# Substitutions in an antibody Fv directed at a MarR family regulator

The site on this MarR family winged helix-turn-helix transcriptional regulator from Bacillus thuringiensis poses a mixed chemical problem. Arginines lie near acidic residues, and a helix ends in a serine and glycines that offer little side chain to grip. A binder must accommodate both charges while approaching the backbone closely.

Target sequence: MDRSGYLLLKLLAAEGPLSIRVIAEIFHLNMSTVSRQVRTLESGGLVNRKSEEFDARVRIISMTDDGKNKLESSRKYRWESYMEVLVDWSENEKNIFESLLTRLNRAIEKRRKLQ

Starting Fv: VH: QVQLVQSGAEVKKPGSSVKVSCKASGYKITDYDIHWVRQAPGQGLEWIGYIDPEDGGTEYNQKFKDKATITADESTNTAYMELSSLRSEDTAVYYCARIAKGLAYWGQGTLVTVSS VL: DIQMTQSPSTLSASVGDRVTITCSASSSVDFLHWYQQKPGKAPKLLIYTASKLQSGVPARFSGSGSGTEFTLTISSLQPDDFATYYCHQSDNTPLTFGQGTKVEVK

Folding the sequences together gives this model.
């Protein structure tokens, strides 16, 4: 899964269902760009579009079970790729690295939301 | 049950136009994009474009942007594709299809024959 | 544009054979789908997103692959499986199909 699709699924995992407008605001992208990304993910069955309860013209993007599974396997694959590079490290060192990398990624994401 | 039903076969002369309909049932057409795909006799599948029936937004394969016009009518739950300035090479079966988890639902196809 | 190339173009097989069809993409794709088409009928979705089996499709069909190389496998060919098969990418517009693979009786 490419980086933009991964980031969109990650956002939906963290924030729950969102409109295209809110996604575009968070990513600092125009709505047409986000709309294309959503369509691509929908074509693979990873997200759904559905009407907002209070305004049917507002469509809300939510992650499907397939999307959740794809997000988790993408995280695992990235971790396993790191582990191949770190083959000479101890299990304790690998555990610490995983924890620190998770913390770093959360911090980077938090900084992006504040800007 | 989701179903896409297309209008019947058409025989047209070069230079004319044709409008193919695709009526959706079992769901509201505004919930999903509708795609159009063609298949010339003995040939493979070729993507034409799509419409988002909610806002009328479209995107076309560059090859067809001056040939095809895709529209939708929410009140009749129907999508349309108009082909203009028909030529013999436009002879094909034209399909509508709904996208989510690939193209899971297809219309039965509409044969458009262009002959002098 | 992402070009999809299928191999082989035609395949002769017998009932009970294991059939393998490949699809190569000109650049990496995430969303690769497989369709079956019989003469005079619309395509039928078999596999979506490389490996997910569509509802109602027999378990003898499976898909695998990632990146630029994908495979459709029929574990034990049945009489109903003689048809043309297409791969399709939905990562980028224009959406593109492979040229098709005809599976015919030996």
């Amino acid at each position: 899964m490419d980086r933009s699709g991964y980031l969109l699924l990650k956002l939906l995992a963290a924030e729950g269902p969102l409109s295209i407008r809110v996604i575009a605001e968070i990513f600092h992208l125009n709505m047409s760009t986000v709309s294309r990304q959503v369509r691509t993910l929908e074509s693979g069955g990873l997200v759904n579009r559905k009407s907002e309860e209070f305004d049917a013209r507002v469509r809300i993007i939510s992650m499907t079970d397939d999307g959740k599974n794809k997000l988790e396997s993408s995280r695992k694959y990235r971790w396993e790729s790191y582990m191949e590079v770190l083959v000479d490290w101890s299990e304790n060192e690998k555990n610490i690295f995983e924890s620190l990398l998770t913390r770093l990624n959360r911090a980077i994401e938090k900084r992006r939301k504040l800007q | 049950q989701v179903q896409l039903v297309q209008s019947g076969a058409e025989v047209k002369k070069p230079g004319s136009s044709v409008k193919v309909s695709c009526k959706a049932s079992g769901y509201k057409i505004t919930d999903y994009d509708i795609h159009w795909v063609r298949q010339a006799p003995g040939q493979g599948l070729e993507w034409i474009g799509y419409i988002d029936p909610e806002d009328g937004g479209t995107e076309y394969n560059q090859k067809f942007k001056d040939k095809a016009t895709i529209t939708a009518d929410e009140s009749t739950n129907t999508a349309y594709m108009e082909l203009s300035s028909l030529r013999s090479e436009d002879t094909a079966v034209y399909y509508c299809a709904r996208i989510a988890k690939g193209l899971a639902y297809w219309g039965q196809g509409t044969l458009v024959t262009v002959s002098s | 544009d992402i070009q999809m190339t299928q191999s082989p173009s035609t395949l002769s097989a017998s009932v009970g054979d294991r059939v393998t069809i490949t699809c190569s993409a000109s650049s990496s794709v995430d969303f690769l789908h497989w369709y079956q088409q019989k003469p005079g009928k619309a395509p039928k979705l078999l596999i979506y997103t490389a490996s997910k089996l569509q509802s109602g499709v027999p378990a003898r069909f499976s898909g695998s692959g990632s990146g630029t190389e994908f495979t459709l496998t029929i574990s034990s060919l049945q009489p109903d499986d003689f048809a043309t098969y297409y791969c399709h990418q939905s990562d980028n517009t224009p959406l593109t199909f492979g040229q098709g693979t005809k599976v015919e009786v030996k």

Numbering is sequential along each chain. All structures and outcomes come from comparing computed interfaces, and none is measured.

Initially, heavy-chain Asp33 and Asp52 pair with target arginines, heavy-chain CDR-H3 meets the helix end at target Glu42 and Ser43, and light-chain Phe31 covers target Thr40 and its neighbours. Each step modifies the parent sequence, the best design up to that point.

## Step 1: heavy-chain D55S, light-chain F31Y

Relative to the parent sequence, D55S with F31Y weakens the predicted association. Heavy-chain Ser55 gives up a marginal contact with target Arg59. In CDR-L1, Tyr31 still covers target Thr40, Gly44 and Leu46 but loses Leu41, so its hydroxyl may suit this largely nonpolar patch poorly.

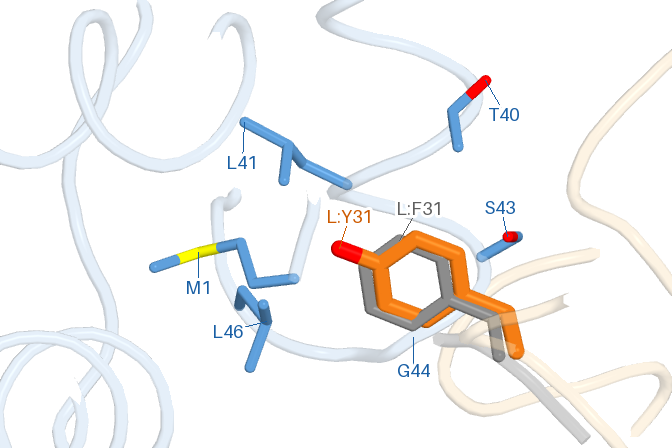
Light-chain F31Y near target Thr40, Leu41, Gly44 and Leu46, with the old side chain gray, the new one orange and target residues blue. Throughout, dashed lines are the polar contacts of just the one model drawn; some don't hold up in repeat predictions, and the text doesn't count them.

## Step 2: heavy-chain G102S, light-chain Y48R

In the G102S, Y48R variant, the predicted hold on the target is far weaker, with no reliable binding geometry. In the parent, heavy-chain Gly102 makes a backbone hydrogen bond with target Ser43, and light-chain framework Tyr48 hydrogen-bonds to target Asp66. Serine may crowd the close backbone approach, although arginine could also be responsible.

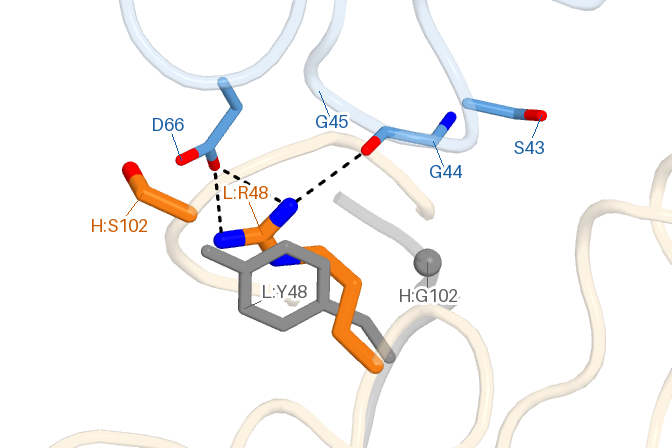
Light-chain Y48R and heavy-chain G102S with target Ser43, Gly44, Gly45 and Asp66.

## Step 3: heavy-chain Y50L, light-chain S90N

Combining Y50L and S90N is predicted to destabilize the complex greatly, leaving its arrangement uncertain. Leucine cannot reproduce the hydrogen bond from heavy-chain Tyr50 to target Arg39. Asparagine may be too large where light-chain Ser90 bonds to target Ser43 through both backbone and side chain.

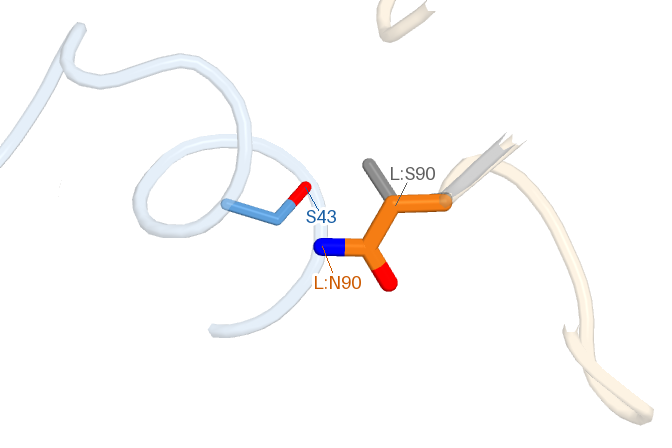
Light-chain S90N, superposed on the parent pose, beside target Ser43.

## Step 4: heavy-chain D52E, light-chain D30L

D52E with D30L sharply weakens the modelled association, and no dependable placement emerges. Heavy-chain Asp52 forms salt bridges with target Arg39, Arg49 and Arg59, a geometry the longer glutamate may disturb. Leucine removes a charge near target Asp2, but also the polar group with which light-chain Asp30 bonds to the backbone of target Met1 and Asp2.

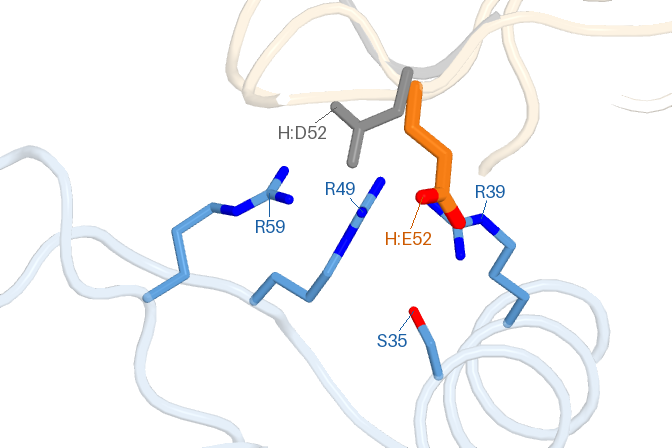
Heavy-chain D52E, superposed on the parent pose, among target Arg39, Arg49 and Arg59.

## Step 5: heavy-chain D33E, light-chain F31L

With D33E and F31L, the expected hold is much weaker and the binder's position is unresolved. Heavy-chain Asp33 pairs with target Arg39 and Arg49 close to the acidic target Glu42, so extra length could misplace its charge. Light-chain Leu31 also replaces a flat ring with a branched group.

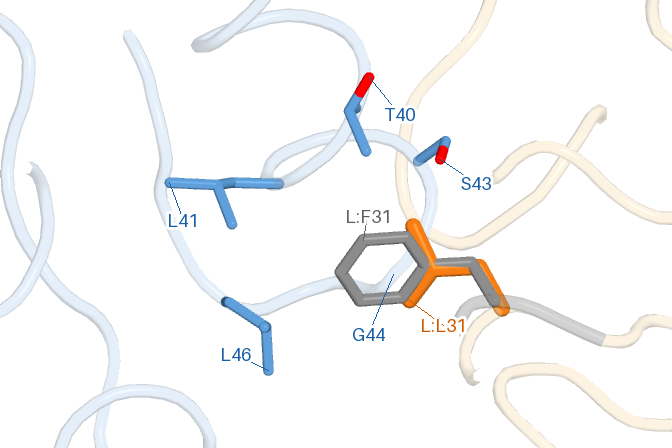
Light-chain F31L with target Thr40, Leu41, Gly44 and Leu46.

## Step 6: heavy-chain I29F and D31E

Together, I29F and D31E are predicted to stabilize the complex, and both are carried forward. In CDR-H1, Asp31 only grazes target Arg49, whereas Glu31 lies against target Lys50 and hydrogen-bonds to the backbone of target Ser51. Heavy-chain Glu54 also gains contact with target Arg57. Position 29 makes no persistent target contact before or after, so any contribution is presumably indirect.

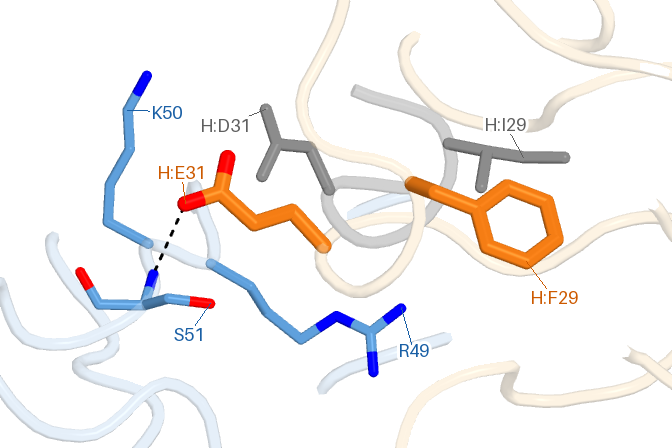
Heavy-chain D31E and I29F with target Arg49, Lys50 and Ser51.

## Step 7: heavy-chain D52T, light-chain Y48I

Against the new parent sequence, D52T with Y48I greatly weakens the predicted association and yields no trustworthy geometry. Threonine removes the charge that heavy-chain Asp52 presents to the target arginines. Isoleucine replaces light-chain Tyr48, which in this parent only skirts target Gly44 and Asp66. Their separate effects are unknown.

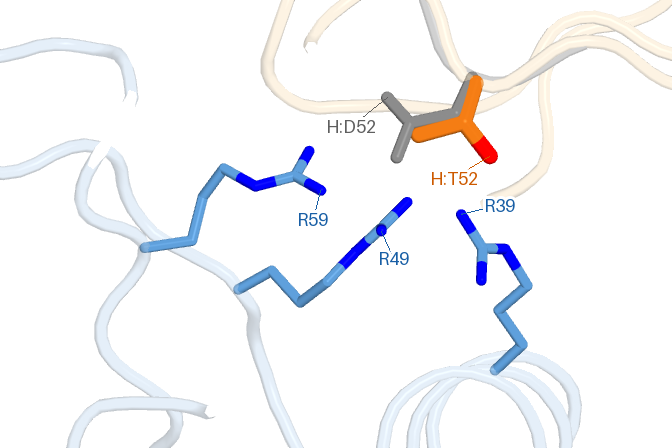
Heavy-chain D52T, superposed on the parent pose, with target Arg39, Arg49 and Arg59.

## Step 8: heavy-chain T30L, light-chain D91Y

In the T30L, D91Y variant, the computed hold is weaker. Heavy-chain position 30 remains peripheral. In CDR-L3, Tyr91 hydrogen-bonds to target Asp2 in place of the backbone bond from Asp91 to target Thr40, and light-chain Asp30 loses its bond to target Met1. New heavy-chain salt bridges, from Glu54 to target Arg59 and Glu74 to target Arg57, apparently do not compensate.

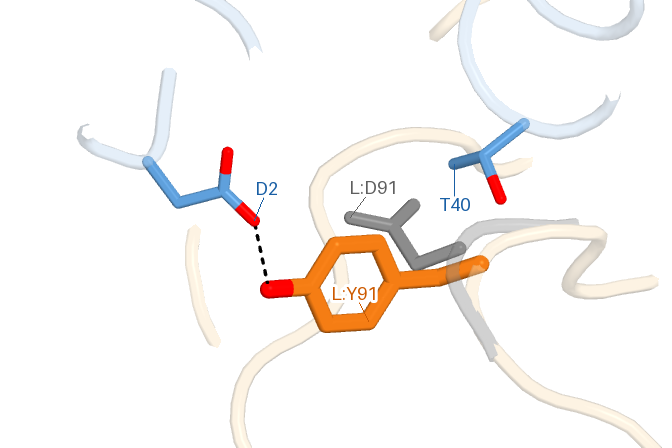
Light-chain D91Y with target Asp2 and Thr40.

## Step 9: heavy-chain Y32F, light-chain Y48W

Y32F and Y48W leave the predicted stability essentially unchanged and are not retained. Heavy-chain Phe32, like tyrosine, only brushes target Glu42 and Arg49. Light-chain Trp48 rests more fully against target Gly44, Gly45 and Asp66, suggesting room for a larger ring without evident benefit.

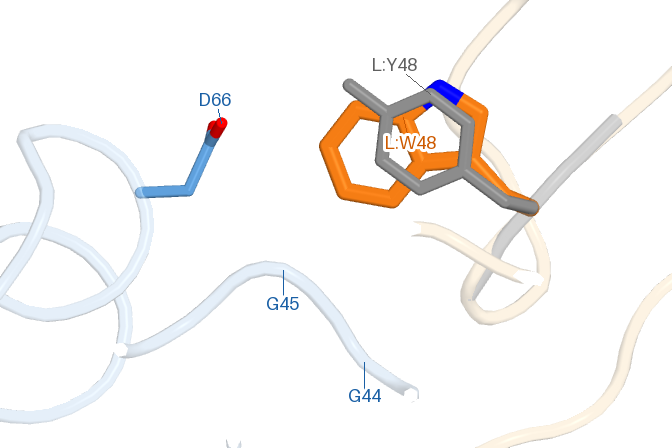
Light-chain Y48W with target Gly44, Gly45 and Asp66.

## Step 10: heavy-chain Y50F, light-chain Y48E

Relative to the parent sequence, Y50F with Y48E severely weakens the modelled association. Heavy-chain Phe50 preserves contact with target Arg39, but light-chain Glu48 puts a negative charge beside target Asp66, and light-chain Thr49 loses its hydrogen bond to the target Gly44 backbone. Repulsion is a plausible cause, even though heavy-chain Lys101 now pairs with that aspartate.

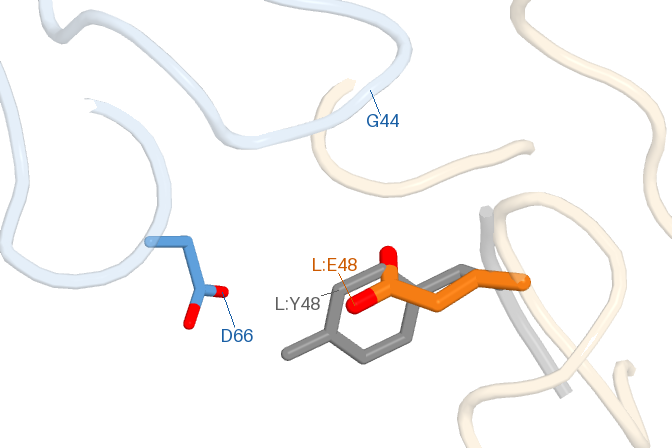
Light-chain Y48E with target Gly44 and Asp66.

## Step 11: heavy-chain I99L and K101S

With I99L and K101S, the predicted hold is stronger, and both join the parent sequence. In CDR-H3, Leu99 meets target Ser43 as isoleucine does, and Ser101 keeps the backbone hydrogen bonds to target Glu42 and Ser43. These unchanged contacts do not explain the gain.

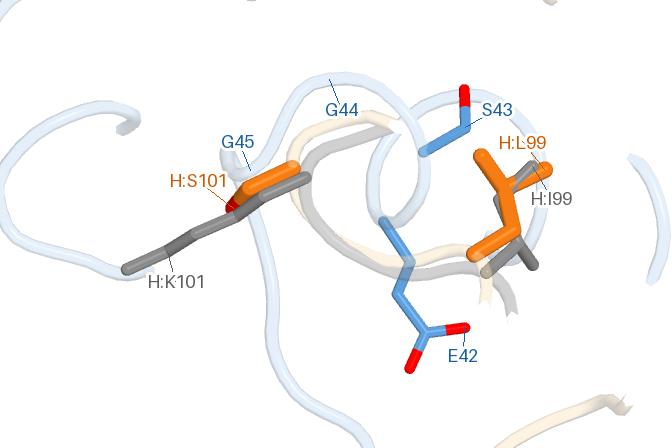
Heavy-chain K101S and I99L with target Glu42, Ser43, Gly44 and Gly45.

## Step 12: heavy-chain G57V and A100H

G57V with A100H is computed to stabilize the complex, and the pair is carried forward. Heavy-chain Ala100 contacts only target Glu42. His100 also reaches target Gly45 and hydrogen-bonds to target Asn48 and the Val47 backbone, a natural role for a polar ring beside a strand. It is the likelier contributor, although Val57, which stays clear of the target, could act indirectly.

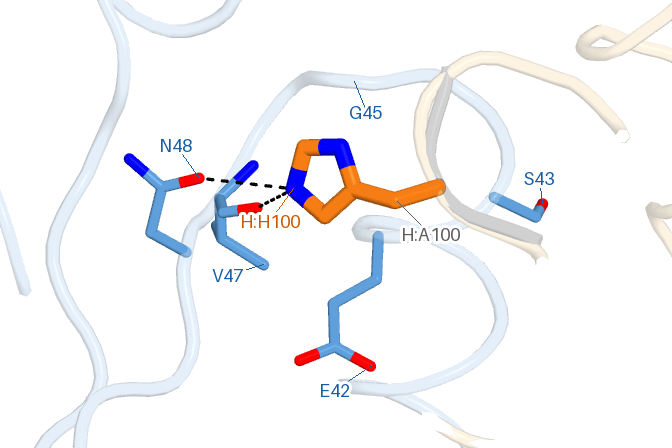
Heavy-chain A100H with target Glu42, Gly45, Val47 and Asn48.

## Step 13: heavy-chain Y32L and D33E

Y32L with D33E greatly weakens the predicted association. Heavy-chain position 32 stays marginal, while Glu33 keeps the salt bridge to target Arg49 but loses that to Arg39. Heavy-chain Glu54 replaces Asp55 as the partner of target Arg59, and contacts from heavy-chain His100 to target Gly45 and light-chain Asp30 to target Asp2 lapse. As in step 5, glutamate may be too long at position 33.

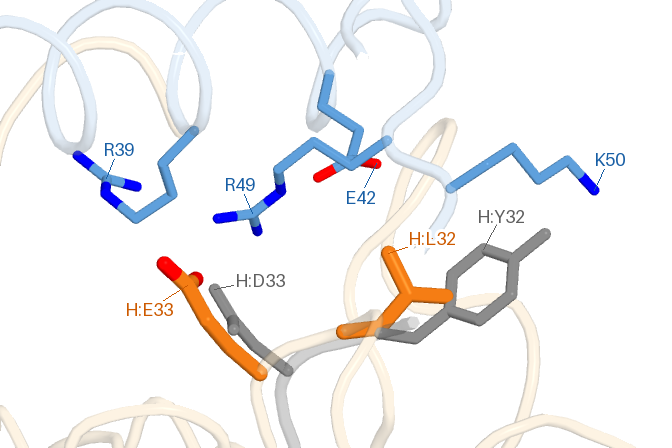
Heavy-chain D33E and Y32L with target Arg39, Glu42, Arg49 and Lys50.

## Step 14: heavy-chain D52Y and H100Y

In the D52Y, H100Y variant, the expected hold is weaker. Heavy-chain Tyr52 trades salt bridges for packing against target Arg49 and Arg59 and a hydrogen bond to the latter, while neighbouring Asp55 loses its own salt bridge. Heavy-chain Tyr100 still bonds to the target Val47 backbone but not to Asn48. These polar losses may outweigh the added aromatic surface.

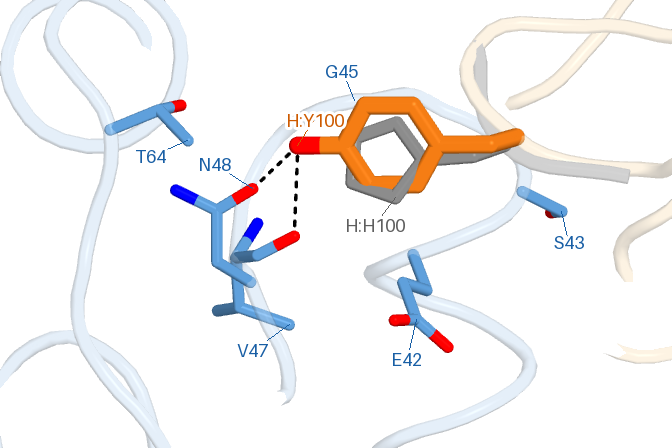
Heavy-chain H100Y with target Glu42, Gly45, Val47 and Asn48.

## Step 15: heavy-chain S101L, light-chain T49Q

S101L and T49Q are predicted to destabilize the complex severely, with no credible docked arrangement. In the parent, heavy-chain Ser101 bonds to the backbone of target Glu42 and Ser43, and light-chain Thr49 to that of target Gly44. Larger residues may disturb this close approach, although the earlier lysine at 101 shows that length alone does not prevent it.

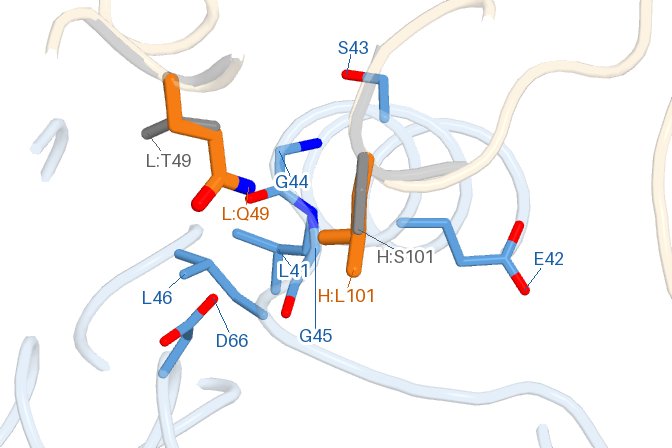
Heavy-chain S101L and light-chain T49Q, superposed on the parent pose, with target Glu42, Ser43, Gly44 and Asp66.

## Step 16: heavy-chain E31D and L99I

Relative to the parent sequence, E31D with L99I hardly alters the modelled association, and neither reversion is kept. Heavy-chain Asp31 retains the bond to the target Ser51 backbone but loses Lys50, while Ile99 still meets target Ser43. The gains in steps 6 and 11 may therefore owe something to I29F and K101S, though neither is tested alone.

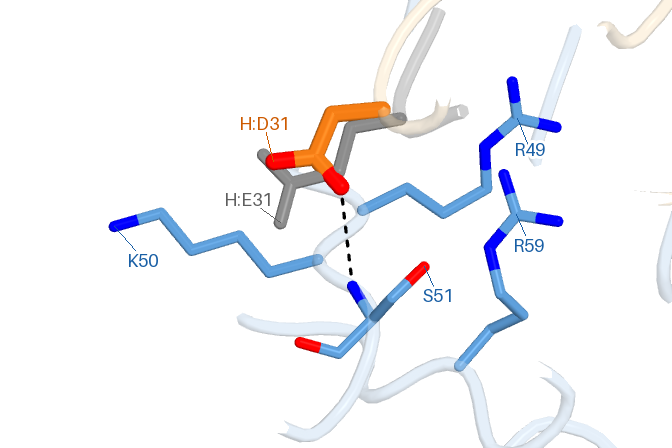
Heavy-chain E31D with target Arg49, Lys50, Ser51 and Arg59.

## Step 17: heavy-chain S101Q, light-chain H33N

With S101Q and H33N, the predicted hold is much weaker. Heavy-chain Gln101 keeps its backbone bonds and contacts target Gly45, which heavy-chain His100 loses. Light-chain Asn33 lacks histidine's faint contact with target Ser43 and Gly44, and light-chain Tyr48 loses the hydrogen bond it makes to target Asp66 in this parent. Glutamine may be displacing its neighbours.

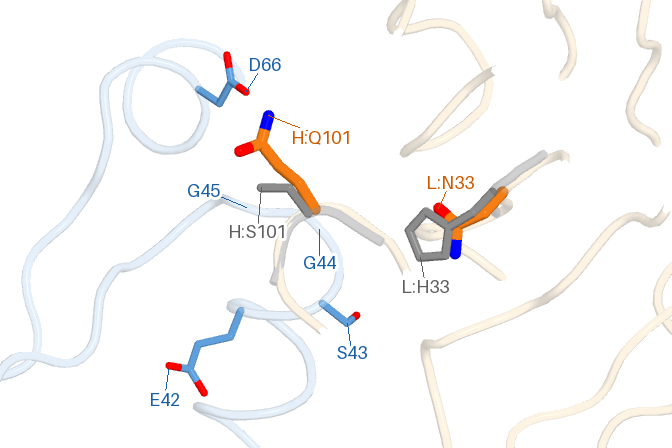
Heavy-chain S101Q and light-chain H33N with target Glu42, Ser43, Gly44, Gly45 and Asp66.

## Step 18: heavy-chain D52G, light-chain F31P

D52G with F31P leaves the computed stability about the same, and the parent sequence stands. Heavy-chain Gly52 forfeits the salt bridges, and light-chain Pro31 covers only target Ser43 and Gly44. Heavy-chain Thr30, Glu31 and Asp33 gain contacts with target Ser51, Arg49 and Arg39, respectively, which may compensate. Neither original side chain thus appears indispensable, and earlier losses could reflect awkward replacements or their accompanying substitutions.

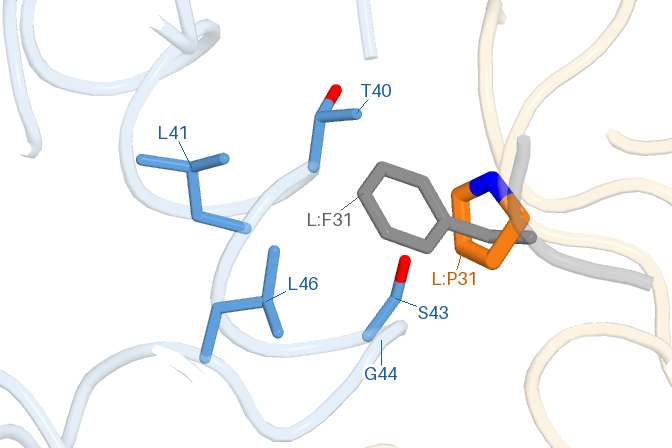
Light-chain F31P with target Thr40, Leu41, Ser43, Gly44 and Leu46.

## The resulting design

The best design is that of step 12, carrying heavy-chain I29F, D31E, G57V, I99L, A100H and K101S with the original light chain. It is predicted to bind far better than the starting Fv, through a confidently modelled interface.

Final Fv: VH: QVQLVQSGAEVKKPGSSVKVSCKASGYKFTEYDIHWVRQAPGQGLEWIGYIDPEDGVTEYNQKFKDKATITADESTNTAYMELSSLRSEDTAVYYCARLHSGLAYWGQGTLVTVSS VL: DIQMTQSPSTLSASVGDRVTITCSASSSVDFLHWYQQKPGKAPKLLIYTASKLQSGVPARFSGSGSGTEFTLTISSLQPDDFATYYCHQSDNTPLTFGQGTKVEVK

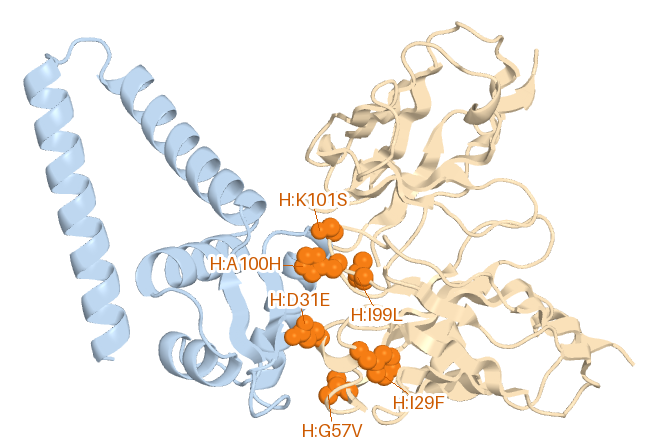
The final complex, with the target pale blue, the binder pale orange and side chains that differ from the start as orange spheres.

## What the target asks of a binder

Because all substitutions come in pairs, preferences at single positions are inferences. At target Arg39, Arg49 and Arg59, the predictions favor short acidic side chains, supplied by heavy-chain Asp33, Asp52 and Asp55, with Tyr50 alongside Arg39. Along the target strand, they favor a polar ring, heavy-chain His100, for Val47 and Asn48, and accept either acidic residue at heavy-chain 31 for Ser51.

Around target Glu42 to Gly44, the predictions favor small residues that bond to the helix end: heavy-chain Ser101 and Gly102, and light-chain Thr49 and Ser90. Leucine or isoleucine serves at heavy-chain 99. Light-chain Asp30 holds the target's amino terminus, an aromatic ring suits light-chain 48, and phenylalanine fits light-chain 31, although proline there is tolerated together with heavy-chain Gly52.

The predictions argue against lengthening heavy-chain Asp33 or Asp52, enlarging the small residues at the helix end, and placing a negative charge beside target Asp66.